Student: The target is the ImmA/IrrE family metallo-endopeptidase from Turicibacter sanguinis.

Target sequence: MREYVNKVVKKYKTSDPFELADILNINVVFFPLGDCNGYSTTISREKYICINSTLPKHQIQLTLAHEIGHILLHKHFNTPYIKAHTKLLINKLEIEANTFAIHLLITDEELKEYSGYTLHQLAMIFGYPEEFIELRLK

Starting minibinder sequence: SPMTRLERIIQLQAKIINLQKQILDLEENQPEIDLSKEIELLKRAIDLAEELAAGLEDDEDDEDNPEEAEETIEELREKLEELKKQ

This is the structural model for those sequences.
């Protein structure tokens, strides 16, 4: 995953998920979604990422990067609706999208600046849950 | 004030997704399925998906979107009929 994300960042010259969505011709919209953080869909042949308007900034960034991951990595499984798939496949796709997201949001250069910091300290500095920082360090 | 077509589509999609999550939570977190509640949620999800599919049929550029909603309706109806036999 790290090598793939590094190629994406180099190709598009950005690690900002909003800039990346714009370059990829993805319409980012905010709407009250209840208990859903976000999803991606195609409407009138245009790609949309819908993000819950109630989310704080850190969750917006993570959710947007996560949905971009689905669009880039999971093209054949990308539907907003929950399908009768195996739980193992669904969990694998979600782990891959989360891994994409955290590699996009925390670059190798940024991570090197905090050499010697604990997992908890990194989570506080970057503003993401420890489980996502742990995923980034693997 | 009236919602735009795009806003209505997003609203319906979000409601369907949230109902699907509630149905999954009932199935995973209960030793016995609460059939009465799951049937209620399935009926509500089917009604919303039918409204969505009908709204998409009036736009020639949304051909792929009606198919996904119609597949979702079929899956939900099959699940509903399965539960009614229990």
């Amino acid at each position: 995953m790290r090598e793939y994300v590094n190629k994406v960042v180099k190709k598009y010259k950005t690690s900002d998920p909003f800039e990346l969505a714009d370059i990829l011709n993805i319409n980012v919209v905010f709407f009250p979604l209840g208990d859903c953080n976000g999803y991606s869909t195609t409407i009138s042949r245009e790609k949309y990422i819908c993000i819950n308007s109630t989310l704080p900034k850190h969750q917006i960034q993570l959710t947007l990067a996560h949905e971009i991951g689905h669009i880039l990595l999971h093209k054949h499984f990308n539907t907003p609706y929950i399908k009768a798939h195996t739980k193992l496949l669904i969990n694998k796709l979600e782990i891959e999208a989360n891994t994409f997201a955290i590699h996009l949001l925390i670059t190798d250069e940024e991570l090197k600046e905090y050499s010697g910091y604990t997992l908890h300290q990194l989570a506080m500095i970057f503003g993401y849950p420890e489980e996502f920082i742990e995923l980034r360090l693997k | 004030s009236p919602m735009t077509r795009l806003e209505r589509i997003i609203q319906l999609q979000a409601k369907i997704i949230n109902l699907q999550k509630q149905i999954l939570d009932l199935e995973e977190n209960q030793p016995e399925i609460d059939l009465s509640k799951e049937i209620e949620l399935l009926k509500r999800a089917i009604d919303l998906a039918e409204e969505l599919a009908a709204g998409l049929e009036d736009d020639e550029d949304d051909e792929d979107n009606p198919e996904e909603a119609e597949e979702t309706i079929e899956e939900l109806r099959e699940k509903l009929e399965e539960l009614k036999k229990q």

Tutor: All structures and binding outcomes here are computed predictions, not laboratory measurements.

Student: Should Ile10Val+Gln20Lys+Ile33Tyr be avoided? In the binder's first helix, Ile10 rests against target Phe31 and Cys50, and Gln20 hydrogen-bonds to the backbone of target Ile82. Loop residue Ile33 is uninvolved.

Tutor: Yes, predicted binding drops, so the start remains the working design. Val10 keeps the same partners and Tyr33 stays uninvolved, but Lys20 loses hold of the target. The missing backbone hydrogen bond is a plausible cause.

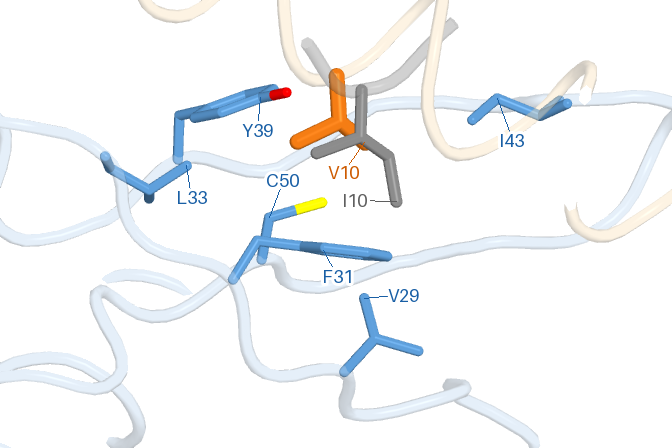
Ile10Val near target Phe31, Tyr39 and Cys50, with the old side chain gray, the new one orange and target residues blue. Dashes in these pictures mark polar contacts in a single prediction; the text goes by what most predictions agree on, which may be fewer bonds.

Student: Tell me what Met3Arg+Ile17Tyr+Leu52Ile does to affinity. Met3 grazes target Phe31, Ile17 sits against target Tyr39 and Pro80, and Leu52, in the second helix, meets target Tyr81.

Tutor: It lowers predicted affinity sharply. The mutant has no reliable modelled placement, so its contacts can't be read. Tyrosine may be too bulky at 17, but any of the three could be responsible.

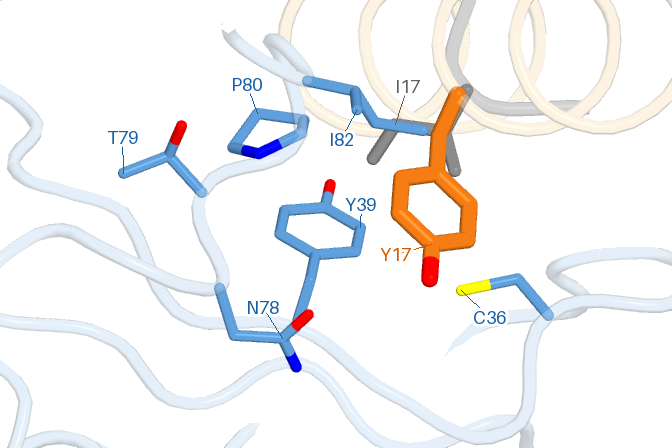
Ile17Tyr with target Cys36, Tyr39 and Pro80.

Student: Is Arg5Asn+Ile17Val+Asn65Gln a stronger binder? Besides Ile17, it alters Arg5, which brushes target Ser44, and third-helix Asn65, which hydrogen-bonds to the backbone of target Thr42.

Tutor: No, it's predicted to be weaker. Asn5 loses touch, while Gln65 keeps its bond and adds one to target Thr41. Val17 reaches Pro80 but not Tyr39, suggesting that valine is too short to bridge the two rings.

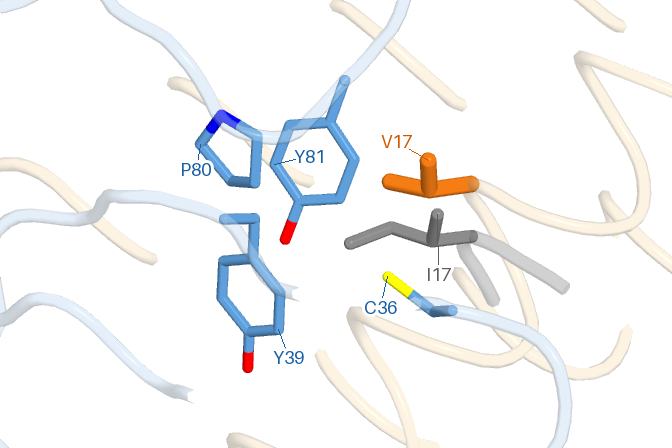
Ile17Val with target Tyr39 and Pro80.

Student: What would you expect from Asp58Glu+Thr72Val? Asp58 has no lasting partner, and Thr72, in the third helix, lies against target Tyr81.

Tutor: Expect stronger binding, probably; this becomes the working design. Glu58 stays free, and Val72 still meets Tyr81. Replacing a hydroxyl with a methyl may suit that aromatic ring. Binder Glu68 also gains a hydrogen bond to target Thr79, and contacts around target Ser44 rearrange, so neither substitution gets sole credit.

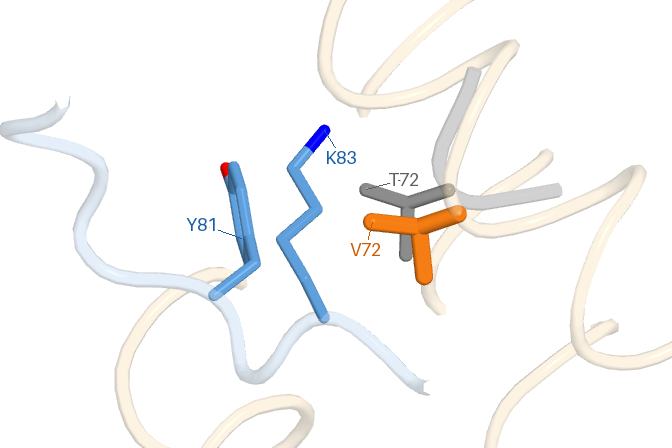
Thr72Val with target Tyr81 and Lys83.

Student: What's the likely effect of Ile16Val+Gln20Trp? Ile16 touches target Tyr81, and Gln20 now touches both Tyr81 and Ile82, keeping its backbone bond.

Tutor: Likely a large loss in binding. Val16 still reaches Tyr81, but Trp20 trades glutamine's contacts for one with target Ala84. As with lysine, the bond to Ile82 disappears, which makes position 20 the main suspect.

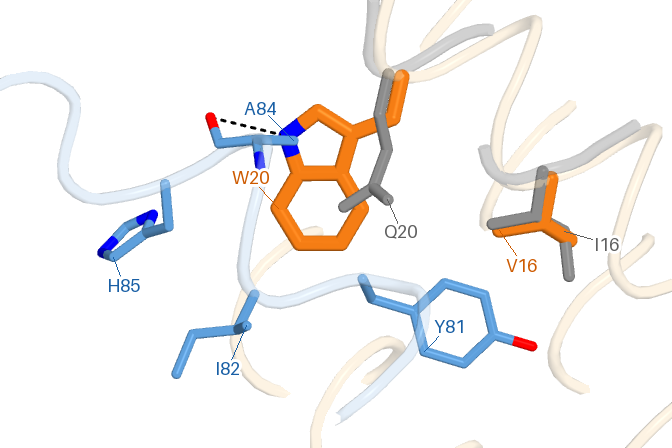
Gln20Trp and Ile16Val with target Tyr81, Ile82 and Ala84.

Student: Which better describes Leu6Phe+Gln20Tyr: stronger than the working design, or weaker? Leu6 nestles against target Ile43 and Tyr48, and Gln20 holds Ile82 as before.

Tutor: Much weaker, in the prediction. Phe6 additionally reaches target Val29 and Phe31, but Tyr20 only skims Ile82 and Ala84. Glutamine's amide seems to have a reach and geometry for that backbone which its replacements lack, though Phe6 could also contribute.

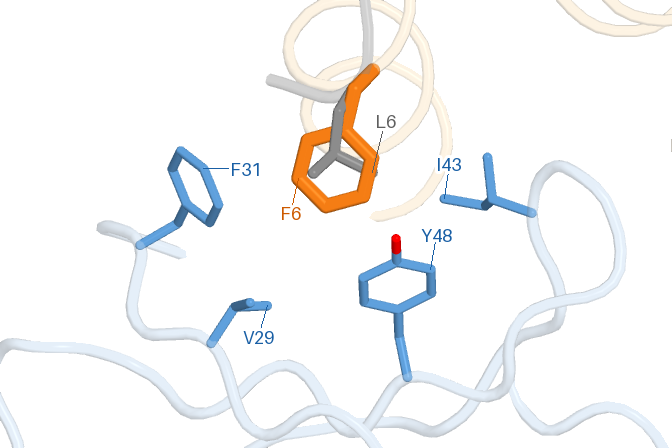
Leu6Phe with target Val29, Phe31, Ile43 and Tyr48.

Student: Should Glu28Arg+Glu63Asn+Glu68Tyr be avoided? Glu28 forms a salt bridge with target Lys87, Glu63 touches target Ser44 and Arg45, and Glu68 bonds to Thr79 while leaning on Tyr81.

Tutor: Yes, modelled binding drops. Asn63 and Tyr68 lose their partners, and Arg28 puts a positive charge beside Lys87. Removing acids from a surface facing basic residues probably weakens the attraction.

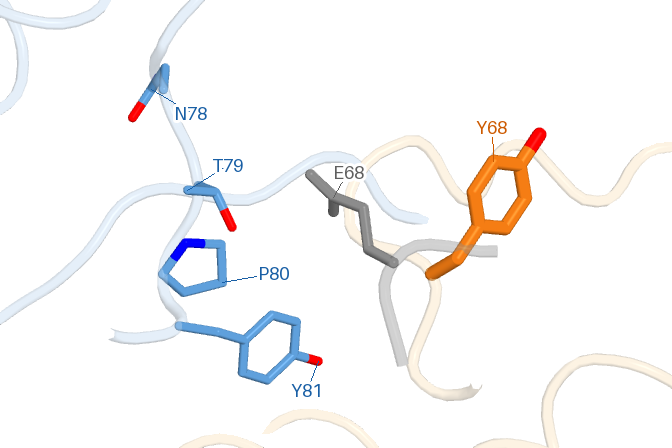
Glu68Tyr with target Thr79, Pro80 and Tyr81.

Student: Tell me what Asp64Trp+Glu68Leu+Glu75Asp does to affinity. Asp64 hydrogen-bonds to the backbone of target Ser44, Glu68 engages Thr79 and Tyr81, and Glu75 just reaches target residues 82 to 84.

Tutor: It lowers predicted affinity greatly. Trp64 meets Tyr81, Leu68 meets Ile82, and Asp75 grazes target His85. The hydrogen bonds to Ser44 and Thr79 from these positions are gone, and the new nonpolar contacts apparently don't compensate.

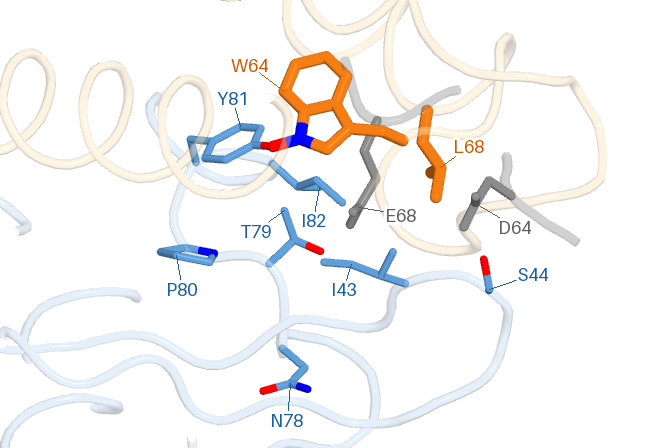
Glu68Leu and Asp64Trp with target Ser44, Thr79, Tyr81 and Ile82.

Student: Is Ile16Val+Lys21Arg+Glu68Asp a stronger binder? Ile16 and Glu68 both touch target Tyr81, Glu68 bonds to Thr79, and Lys21 lightly brushes target Asp35 and Ile82.

Tutor: No, it's computed to be weaker. Val16 and Asp68 keep Tyr81, and Arg21 remains marginal. Here Asp68 misses Thr79, and binder Glu63 and Asp64 release Ser44. Those losses may matter more than any one side chain's identity.

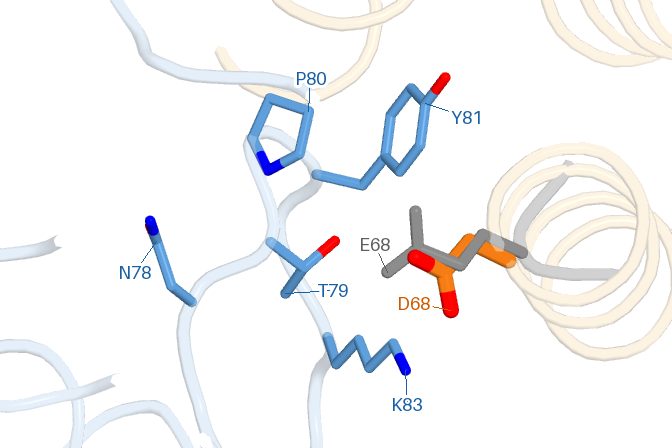
Glu68Asp with target Thr79, Tyr81 and Lys83.

Student: What would you expect from Leu6Val+Ile17Phe+Glu71Ser? Leu6 contacts target Ile43 and Tyr48, Ile17 spans Tyr39 and Pro80, and Glu71 forms a salt bridge with target Lys83.

Tutor: Expect weaker binding, likely. Val6 keeps its partners, but Phe17 turns to target Cys36, Lys83 and Ala84, and Ser71 loses the bridge. Either a poor fit at 17 or the missing charge could explain it.

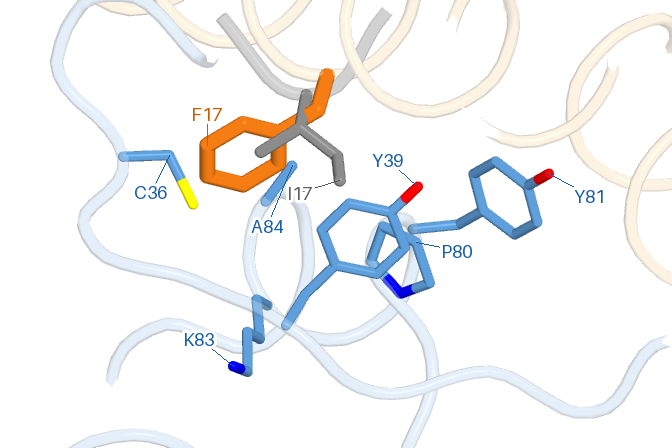
Ile17Phe with target Cys36, Tyr39, Pro80, Lys83 and Ala84.

Student: What's the likely effect of Ile10Met+Glu71Arg+Glu75Gln? Ile10 touches target Phe31 and Cys50 and makes a backbone hydrogen bond to Tyr39. Glu71 pairs with Lys83, and Glu75 lies loosely nearby.

Tutor: Likely a large loss. Met10 keeps the backbone bond and touches more of the target's strands, but leaves Phe31. Gln75 remains peripheral, and Arg71 brings like charge close to Lys83. Turning attraction into repulsion may explain why this fares worse than the Ser71 mutant, though the other substitutions cloud the comparison.

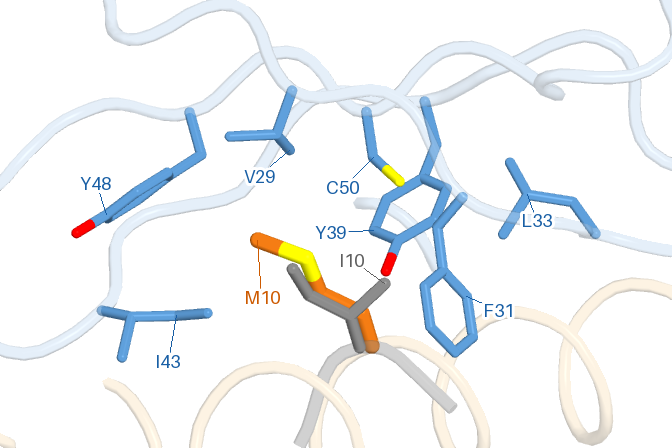
Ile10Met with target Val29, Phe31, Tyr39, Ile43, Tyr48 and Cys50.

Student: Which better describes Asn65Glu+Pro66Leu+Glu68Asp: stronger or weaker? In the working design, neither Asn65 nor Pro66 holds the target, while Glu68 engages Thr79 and Tyr81.

Tutor: Stronger, by prediction, and it becomes the working design. Glu65 settles against target Thr42. Asp68 keeps both partners and adds a salt bridge to Lys83, and binder Lys21 gains a bond to the backbone of target Asp35. Leu66 makes no contact, but replacing proline may steady the third helix. Since Asp68 also appeared in a weaker mutant, any benefit from it seems to depend on context.

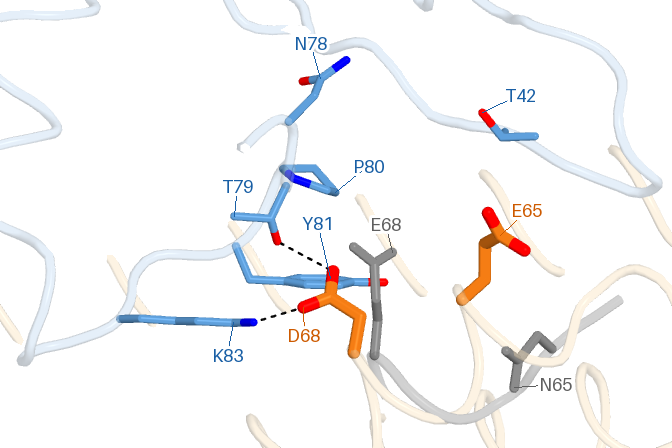
Glu68Asp and Asn65Glu with target Thr42, Thr79, Tyr81 and Lys83.

Student: Should Lys21Arg+Glu38Arg be avoided? Lys21 has that new bond to Asp35, and second-helix Glu38 has no target partner.

Tutor: Not necessarily; it's predicted to be neutral, and the working design stands. Arg21 keeps the bond and also touches target Cys36, while Arg38 stays free. Either long, basic side chain can apparently donate the hydrogen bond.

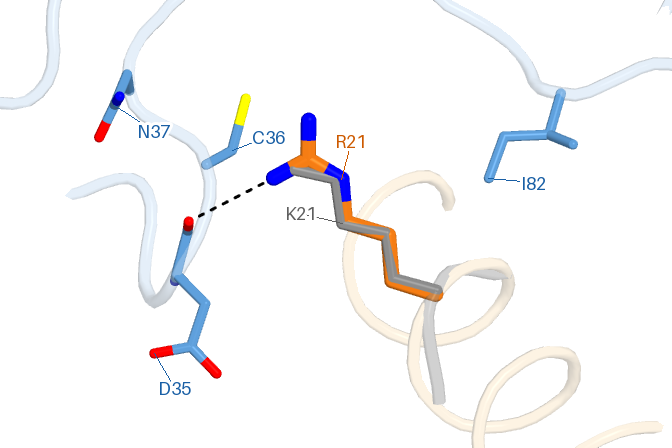
Lys21Arg with target Asp35 and Cys36.

Student: Tell me what Ile16Val+Lys21Arg+Ser36Gly does to affinity. Ile16 meets target Tyr81, Lys21 bonds to Asp35, and the binder's Ser36 is uninvolved.

Tutor: It leaves predicted affinity about unchanged, so it isn't adopted. Val16 keeps Tyr81, Gly36 stays uninvolved, and Arg21 touches target Cys36 without bonding to Asp35. That bond looks dispensable, and the tolerance of Val16 strengthens the earlier suspicion of Trp20.

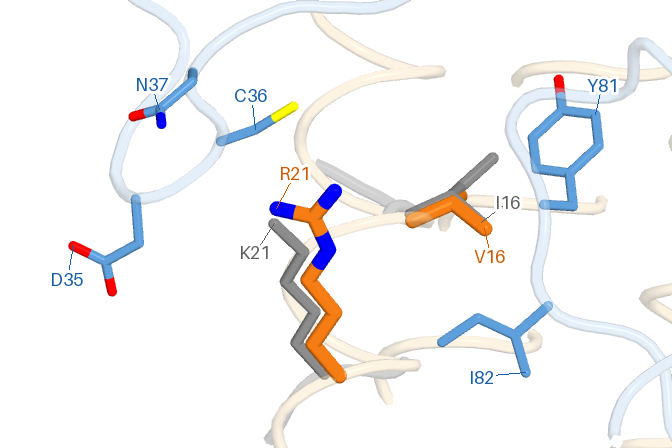
Lys21Arg and Ile16Val with target Asp35, Cys36 and Tyr81.

Student: Is Glu7Leu+Asp62Glu+Val72Ala a stronger binder? Glu7 lies against target Phe31, loop residue Asp62 bonds to the backbone of Ser44, and Val72 touches Tyr81.

Tutor: No, it's predicted to be far weaker. Glu62 keeps its bond and adds contacts with target Ile43 and Ser44, but Leu7 leaves Phe31, and Asp68 loses Thr79. Ala72 still touches Tyr81, presumably covering less of the ring. Poorer cover of both aromatics is a possible cause.

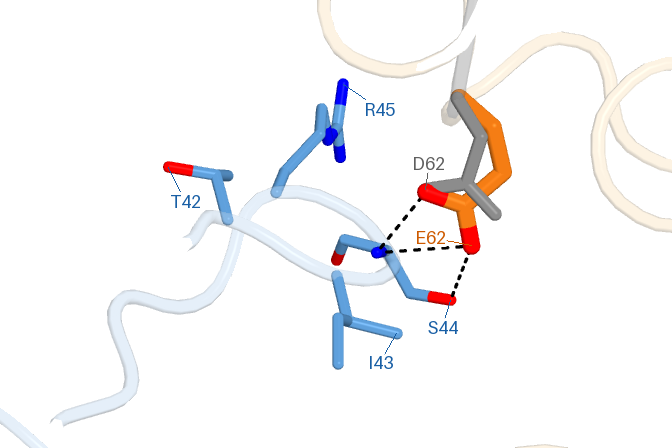
Asp62Glu with target Ile43, Ser44 and Arg45.

Student: What would you expect from Lys37Arg+Asp47Glu? Both sit in the second helix without target partners.

Tutor: Expect roughly unchanged binding, so the working design stays. Both substitutions preserve charge and neither reaches the target, which probably explains the indifference.

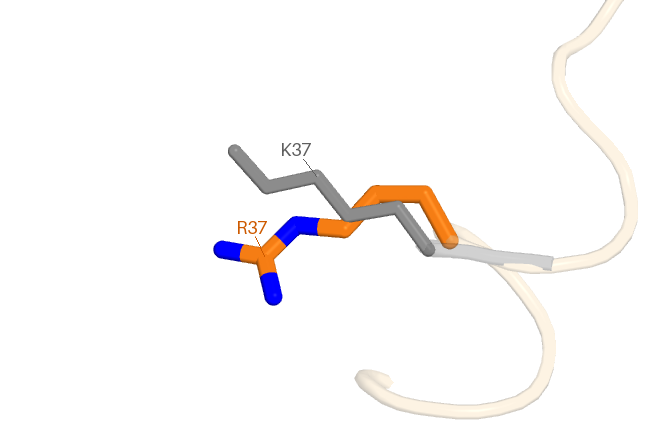
Lys37Arg, with no target residue near enough to draw.

Student: Which design is best overall?

Tutor: The one carrying Asp58Glu+Asn65Glu+Pro66Leu+Glu68Asp+Thr72Val. It is predicted to bind far better than the start, with a confidently modelled interface.

Final sequence: SPMTRLERIIQLQAKIINLQKQILDLEENQPEIDLSKEIELLKRAIDLAEELAAGLEEDEDDEDELEDAEEVIEELREKLEELKKQ

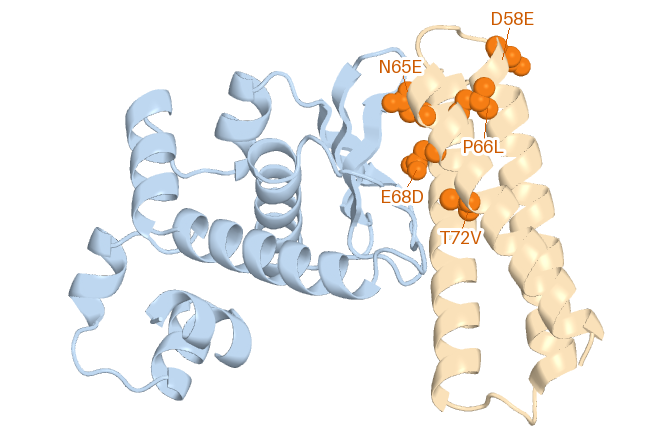
The whole final complex, with the target pale blue, the binder pale orange and side chains that differ from the start as orange spheres.

Student: What does this target want from a binder?

Tutor: The predictions favor keeping the first helix's medium-sized hydrophobic residues: Leu6 against target Ile43 and Tyr48, Ile10 against Phe31 and Cys50, and Ile17 between Tyr39 and Pro80. Its polar anchors are Gln13, bonding to target Tyr39, Thr41 and Tyr81, and Gln20, bonding to the Ile82 backbone.

They also favor valine at 72 beside target Tyr81, acids at 68 and 71 facing Lys83, and an acidic loop, including Asp59, Asp61 and Asp62, beside Ser44 and Arg45. Positions 16 and 21 tolerate conservative changes.

They disfavor aromatics at 17 and 20, loss of the acid at 68, and positive charge facing target Lys83 or Lys87. Since every mutant combines substitutions, these preferences remain inferences.